Side-chain swaps in a minibinder against phosphate acyltransferase

The target was a phosphate acyltransferase from Bacillales, possibly just one domain of it. Its site combined a strand available for backbone pairing with a hydrophobic, largely helical surface bordered by charged residues.

Target sequence: MSDLFTTIKGQVTGKNVRIVLPEGTDERTVGAAARLKKENIVTPILLGNKGEVEAVAKEIGVSVEGIAIHEPATDPLFDELVAAFVERRKG

Starting minibinder, 87 residues: DEFRAEAEFEGYYSTAILDKDTKIWSVKVYDKNGNVILTADIKLENGKLSISIEYKDDDDDNDEAKLLLLAIIITVIYYSYEFGFLN

This is the structural model for those sequences.
Amino acid sequence: MSDLFTTIKGQVTGKNVRIVLPEGTDERTVGAAARLKKENIVTPILLGNKGEVEAVAKEIGVSVEGIAIHEPATDPLFDELVAAFVERRKG
Amino acid sequence: DEFRAEAEFEGYYSTAILDKDTKIWSVKVYDKNGNVILTADIKLENGKLSISIEYKDDDDDNDEAKLLLLAIIITVIYYSYEFGFLN
């Protein structure tokens, strides 16, 4: 795990891959996003109400500083990022 | 209803969807036209990570698809830490 995982992280780091995590108000989702951001491997994006996402982060003791947080129904950037994933996939 | 990770790079995109009952993440990578070009199953059990990859016939040479898959694998591993699948 560690040698392969380190190699994989090295291949991804710095490429600016964006990762959308739609369950942005779930503690486990926030925790994963914080790890990804802290290690600067990918650019995590959380979907959910910003105040609620931030409250979850505070409760579990992690930082979401620098992580984009978008409400699915009202954010224009959401249409480009997540709607493209959802609409193109269609099934 | 399910936990997901979605990734985009250079017009390619990928999804990973968790089935919490089996602890398997089902991964698809799509090309710029929306065709599935790779699928993977990532299974995590206490201390074990198993990855099964199926390339569609013609493109194990796609750097963008490989990058997305690797990014998804990293994300799934950290997500699985949060679920306790790896601990």

Every structure and binding outcome here came from computation, and none from experiment. Each design added swaps to the best design so far. Swaps always refer to the binder, and the residues it contacts are the target's.

The first design combined F3V, E8Q, F9M and Y30F. The binder's Phe3 had touched target Glu23, Asp26 and Arg28, its Glu8 had a salt bridge to Arg18, and its Phe9 met Lys15 and Val17, while its Tyr30 had no lasting partner. The design scored below the start. Val3 only grazed Glu23, Gln8 reduced the salt bridge to a hydrogen bond, and Met9 kept both partners. Lost packing and charge pairing may both have contributed.

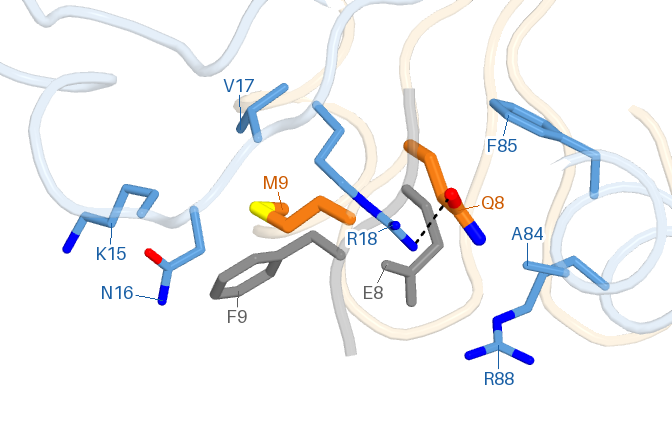
E8Q and F9M near target Lys15, Val17 and Arg18, with old side chains gray, new ones orange and target residues blue. Dashes in these pictures mark polar contacts in a single prediction; the description keeps to bonds found in a majority of the models.

L67R, T75K and Y78G altered the binder's helix. Leu67 had lain against target Val12, Lys15 and Val17, and Thr75 against Leu36, while Tyr78 spanned Phe5, Ala32, Arg35 and Leu36 and hydrogen-bonded to Glu39. The swaps were predicted to be severely damaging. No reliable pose emerged, plausibly because charges entered a hydrophobic surface just as a large ring left it.

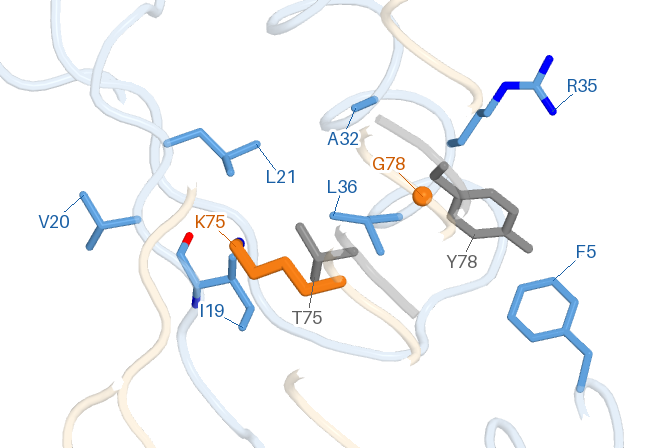
Y78G and T75K laid onto the starting pose, near target Phe5, Ile19 and Leu36.

Next came E6S, A7M and E82L. On the binder's first strand, Glu6 had paired with the backbone of target Val20 and touched Phe85, and Ala7 had brushed Val17 and Ile19. Its helical Glu82 had a salt bridge to Arg35. This set was computed to be highly unfavorable. Ser6 kept the pairing, Met7 pressed against Val17 and Ile19, and Leu82 lost the bridge. Binder Ala71 also left Val17, so crowding by methionine was one possible cause.

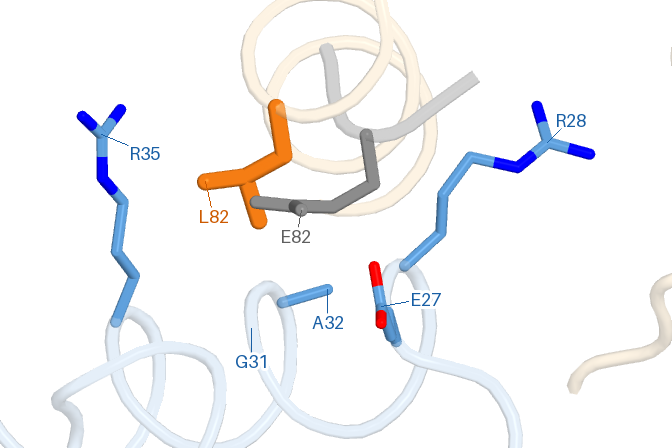
E82L near target Arg28, Gly31, Ala32 and Arg35.

F3R, A7Q, F9L and L68V replaced the binder rings facing target Asp26 and Val17, along with Ala7 and Leu68, which had only skimmed Val17. The design scored far below the start. It could not be placed on the target with confidence, so no contacts were available to explain the drop.

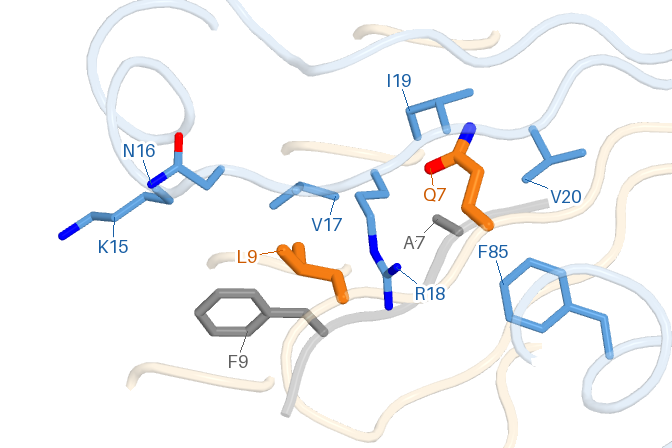
F9L and A7Q laid onto the starting pose, near target Lys15, Val17 and Ile19.

Before E2D, R4N and E82D, binder Glu2 had grazed target Glu23, Arg4 had rested on Pro22, and Glu82 had bridged to Arg35. The swaps were predicted to be tolerated, and the start remained the best design so far. Asn4 still met Pro22, but the shorter Asp82 lost steady contact. Either that bridge was dispensable or new packing, including binder Ala7 on Ile19, compensated.

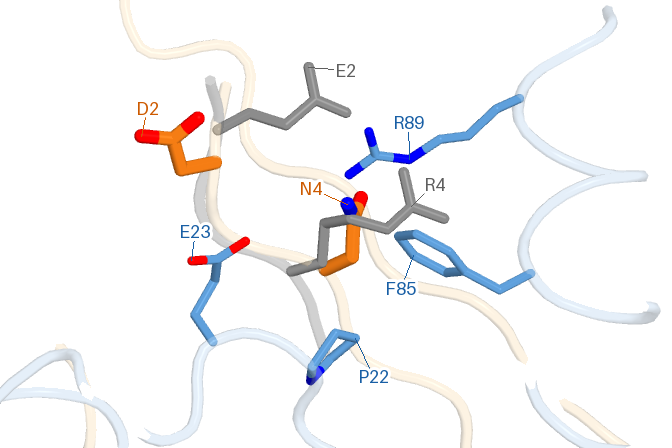
R4N and E2D near target Pro22, Glu23 and Arg89.

Another design carried Y13T, A71S, Y81E and F83M, at positions that had touched target Phe85, Val17, Arg35 and Arg28, respectively. It scored above the start and became the best design so far, carrying all four swaps forward. Each position kept its partner, and Glu81 now formed a salt bridge with Arg35. Binder Glu6 gained a bridge to Arg89, and binder Lys20 no longer sat near the like-charged Arg28. Better charge matching probably helped, though no swap was isolated.

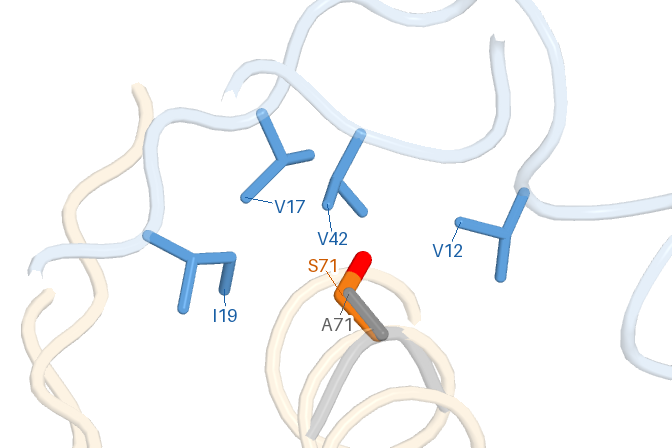
A71S near target Val12, Val17, Ile19 and Val42.

Y30K, L68F and Y78H followed. Binder Tyr30 had come to rest on target Arg89, Leu68 grazed Val17, and Tyr78 lay among Phe5, Arg35, Leu36 and Ile41, hydrogen-bonding to Lys9 and Glu39. The combination was computed to be strongly unfavorable and gave no dependable pose. Histidine may have been too small and polar to replace tyrosine, but the other swaps could also have been responsible.

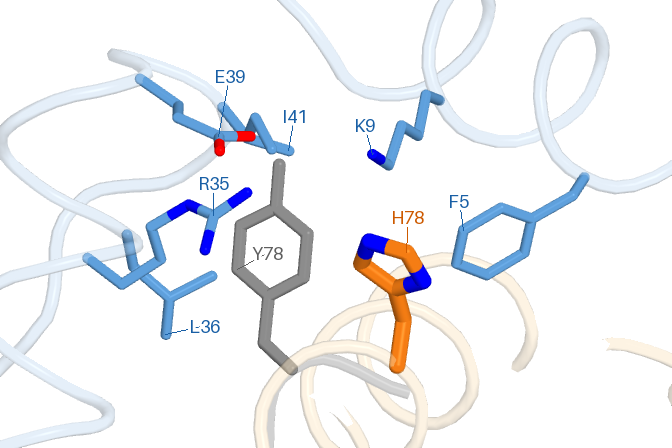
Y78H near target Phe5, Lys9, Leu36 and Glu39.

E8Q, I74P and Y79F changed the binder's Glu8, bridged to target Arg18, its Ile74, set among Phe5, Ile8, Lys9 and Ile41, and its Tyr79, hydrogen-bonded to Thr29. This design scored below the best so far. The bridge and that hydrogen bond disappeared, and Pro74 lost Lys9, while Phe79 retained the ring's packing. Proline lacks a backbone amide hydrogen and may have disturbed the helix.

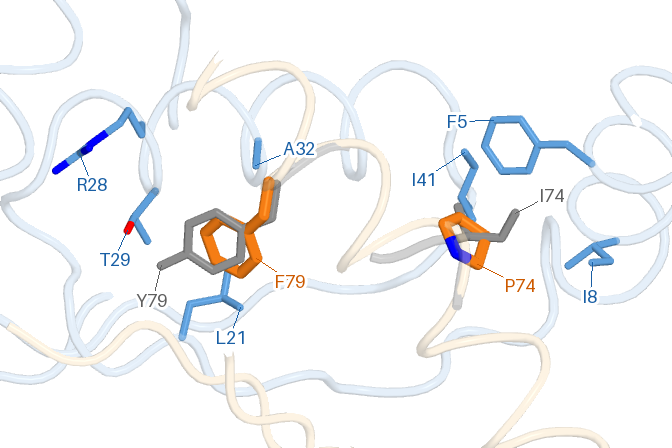
I74P and Y79F near target Phe5, Ile8, Leu21 and Thr29.

The next swaps were E6M, S71D and I74L. Binder Glu6 had engaged target Val20, Phe85 and Arg89, Ser71 had touched Val17, and Ile74 had reached Phe5. They were predicted to be very damaging. Met6 traded Phe85 and Arg89 for packing on Val20 and Pro22, Leu74 lost Phe5, and Asp71 sat among Val12, Val17 and Val42. Burying a carboxylate among valines was probably costly.

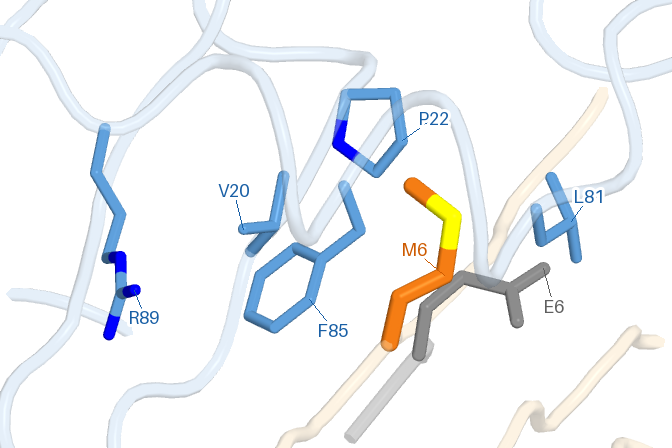
E6M near target Val20, Pro22, Phe85 and Arg89.

E6W, G11Q, T75L and E81V again replaced binder Glu6, along with Gly11, which had grazed target Arg88, Thr75 on Leu36, and Glu81, bridged to Arg35. The result was computed to be unfavorable. Trp6 covered Val20, Pro22 and Phe85, Gln11 had no steady partner, Leu75 moved to Ile19 and Leu21, and Val81 merely touched Arg35. The added hydrophobic contact apparently did not make up for lost charge pairs and looser packing at binder Phe3 and Arg4.

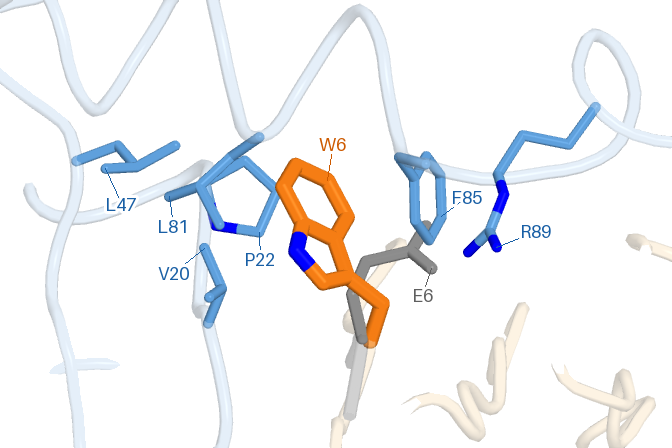
E6W near target Val20, Pro22, Phe85 and Arg89.

F3L, K28R, Y78R and Y79M involved binder Phe3, beside target Asp26, binder Lys28, bonded to the Gly91 backbone, and the tyrosines bonded to Glu39 and Thr29. The design scored below the best so far. Leu3 kept its partners, the binder's new Arg28 let go, and Met79 retained Thr29 and Ala32. Arg78 bridged to Glu39 but lay near Arg35, where repulsion may have offset the gain.

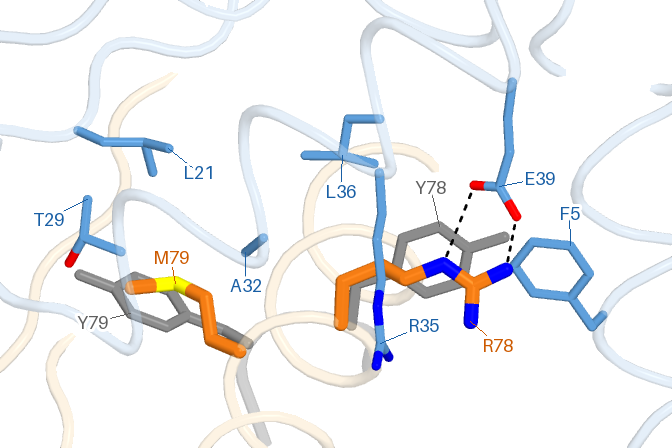
Y78R and Y79M near target Thr29, Ala32, Arg35 and Glu39.

Then came T15Q, N35W, V36Y and Y78E. Binder Thr15 had touched target Arg89, Asn35 and Val36 had brushed Lys90 and Gly91, and Tyr78 had stretched from Phe5 to Glu39. The set was predicted to be damaging. The first three replacements made no lasting contact, while Glu78 bridged to Arg35 but gave up Phe5, Lys9, Glu39 and Ile41. A salt bridge seemed a poor substitute for the ring's broad coverage.

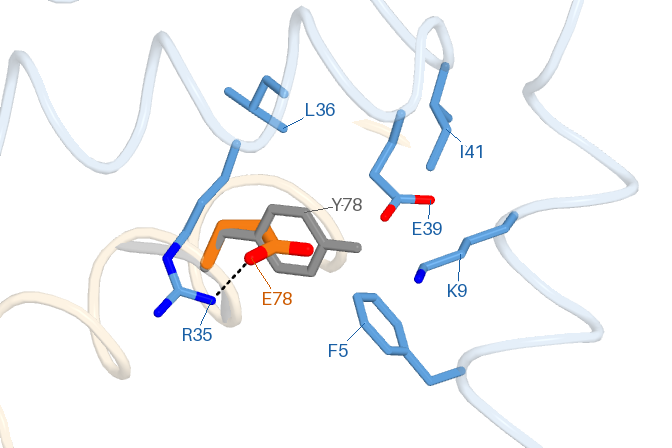
Y78E near target Phe5, Arg35, Leu36 and Glu39.

E6L, Y55D, L67K and T75I replaced the binder's Glu6, bridged to target Arg89, its unengaged Tyr55, its Leu67 on Val12, Lys15 and Val17, and its Thr75 on Leu36. This design scored far below the best so far. Leu6 kept the backbone pairing without the bridge, Ile75 shifted to Ile19, and Lys67 exchanged Val17 for Gln11. Lysine probably suited this patch of valines and positive charge poorly.

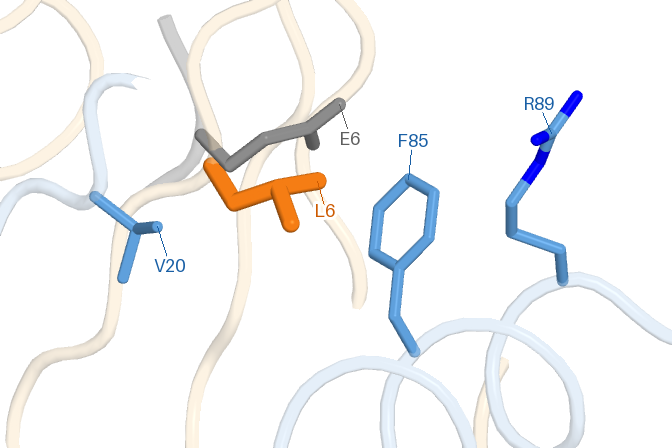
E6L near target Val20, Phe85 and Arg89.

F3V, R4L, G34L and L67F came together. Binder Phe3 and Arg4 had covered the target loop around Pro22 and Glu23, Gly34 had paired with the Lys90 backbone, and Leu67 had reached Val12 and Val17. The swaps were computed to be unfavorable. Val3 moved to Arg89, Leu4 made only glancing contact, Leu34 met Arg88, and Phe67 kept only Lys15. Weaker packing at both the loop and the valines was a likely cause.

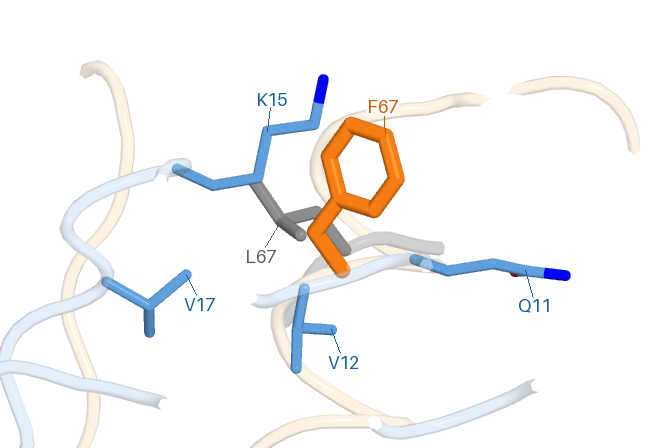
L67F near target Gln11, Val12, Lys15 and Val17.

D1S, N46K and Y79L changed two binder loop residues without steady partners, plus Tyr79, which had touched target Leu21, Arg28 and Ala32 and hydrogen-bonded to Thr29. The combination was predicted to be advantageous, and all three swaps passed into the best design so far. Leu79 touched only Ala32, while binder Thr75 gained Ile19 and binder Gly34 gained a backbone bond to Arg88. The smaller side chain may have let the binder settle differently, although the loop swaps, still out of contact, could have contributed.

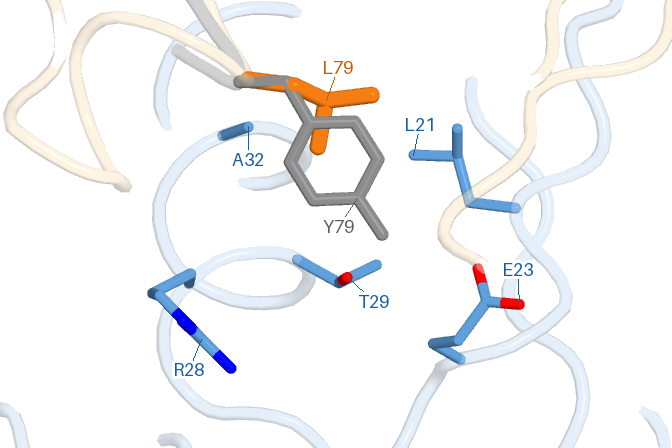
Y79L near target Leu21, Arg28, Thr29 and Ala32.

Before T13Q, K32E and G34Q, binder Thr13 had rested on target Phe85, Lys32 had grazed Arg88, and Gly34 had backbone bonds to Arg88 and Lys90. The design scored about level with the best so far and was not kept. Gln13 and Gln34 only brushed the target, and Glu32 had no steady partner, suggesting that these contacts near the end of the target chain mattered little.

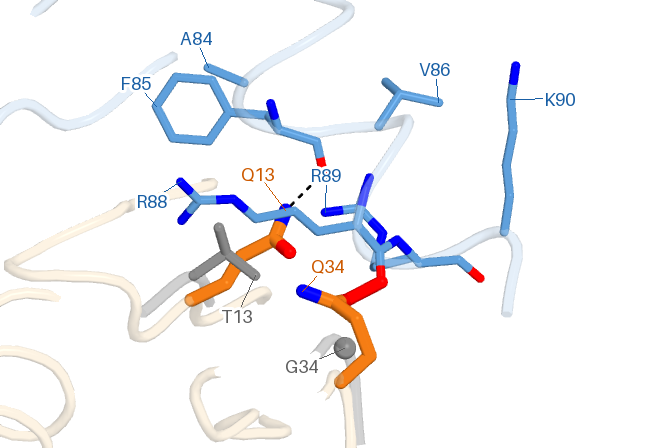
G34Q and T13Q near target Phe85, Arg88 and Lys90.

F3K, E6K and L70F altered binder Phe3, on target Glu23, Asp26 and Arg28, Glu6, on Phe85 and Arg89, and Leu70, on Ile8 and Gln11. They were predicted to be damaging. Lys3 bridged to Asp26 but approached Arg28, Lys6 kept only its backbone bond to Val20, and Phe70 held the same partners. Lysines probably fitted poorly near the target's arginines.

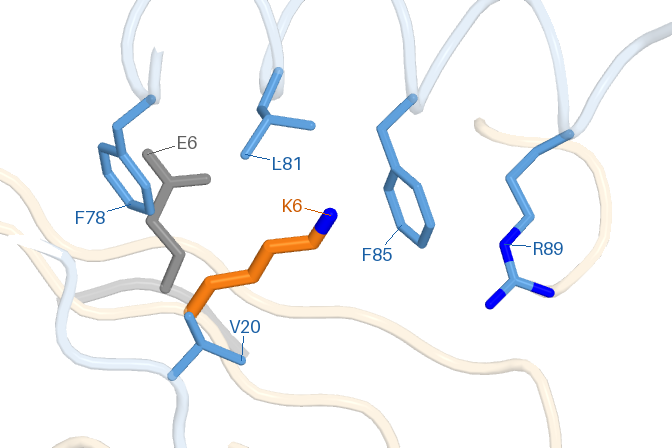
E6K near target Val20, Phe85 and Arg89.

A further design combined F9M, L67F, T75S and E82D. Binder Phe9 had skimmed target Val17, Leu67 had met Val12, Lys15 and Val17, Thr75 had touched Ile19 and Leu36, and Glu82 had bridged to Arg35. It scored far below the best so far. Met9 gained packing on Lys15 and Val17, but Phe67 lost both valines, Ser75 hardly reached its partners, and Asp82 kept only Arg28. Thinner packing along the helix was the likely cost.

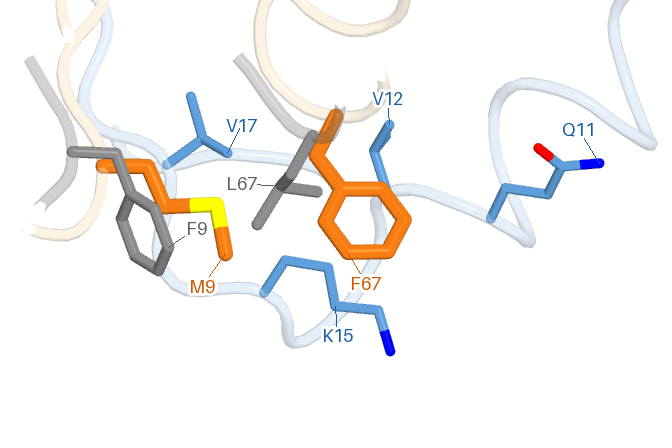
L67F and F9M near target Val12, Lys15 and Val17.

K32W, L79I and E81Q replaced binder Lys32, grazing target Arg88, Leu79 on Ala32, and Glu81, bridged to Arg35. The swaps were predicted to be tolerated but were not carried forward. Trp32 found no lasting partner, Ile79 kept Ala32, and Gln81 hydrogen-bonded to Arg35, so similar chemistry seemed sufficient. Binder Glu6 lost its bridge to Arg89 without evident net cost.

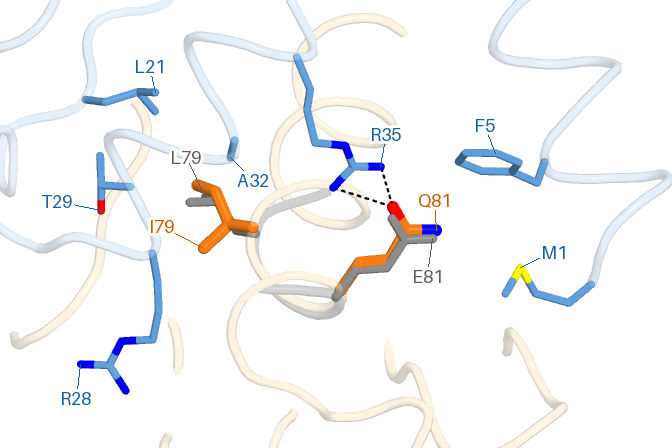
L79I and E81Q near target Ala32 and Arg35.

The best design overall carried Y13T, A71S, Y81E and F83M together with D1S, N46K and Y79L. It scored far above the start, and its interface was predicted with confidence.

Final sequence: SEFRAEAEFEGYTSTAILDKDTKIWSVKVYDKNGNVILTADIKLEKGKLSISIEYKDDDDDNDEAKLLLLSIIITVIYLSEEMGFLN

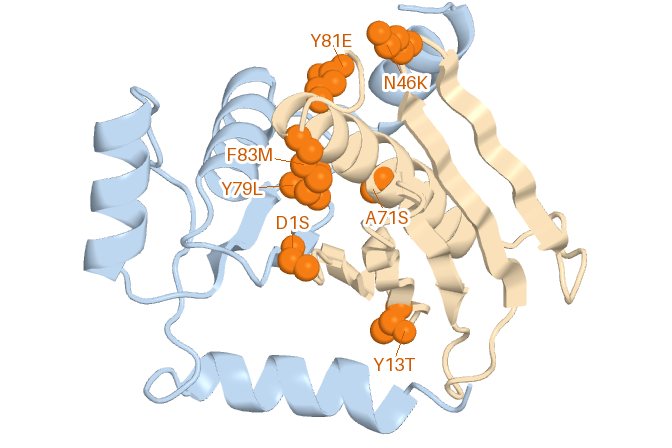
The final complex, with the target pale blue, the binder pale orange and side chains that differ from the start as orange spheres.

The predictions favored a binder helix with aliphatic Leu67, Leu70 and Ile74 against the target surface formed by Phe5, Ile8, Val12, Val17 and Ile41, and with small, uncharged Ser71 and Thr75 alongside. Binder Tyr78 supplied both ring packing and hydrogen bonds to target Lys9 and Glu39, and every design replacing it scored lower. Leucine or isoleucine sufficed at binder position 79, as did glutamate or glutamine at 81, facing target Arg35.

Beyond the helix, they favored binder Phe3 against the target's Glu23, Asp26 and Arg28, and binder Glu6 on the strand paired with target Val20. All designs replacing either scored lower, although the Glu6 salt bridge itself appeared dispensable. The changes to avoid in the binder were charges at 67, 71 or 75, phenylalanine at 67 and proline within the helix. Because swaps always came in groups, these preferences remained inferences.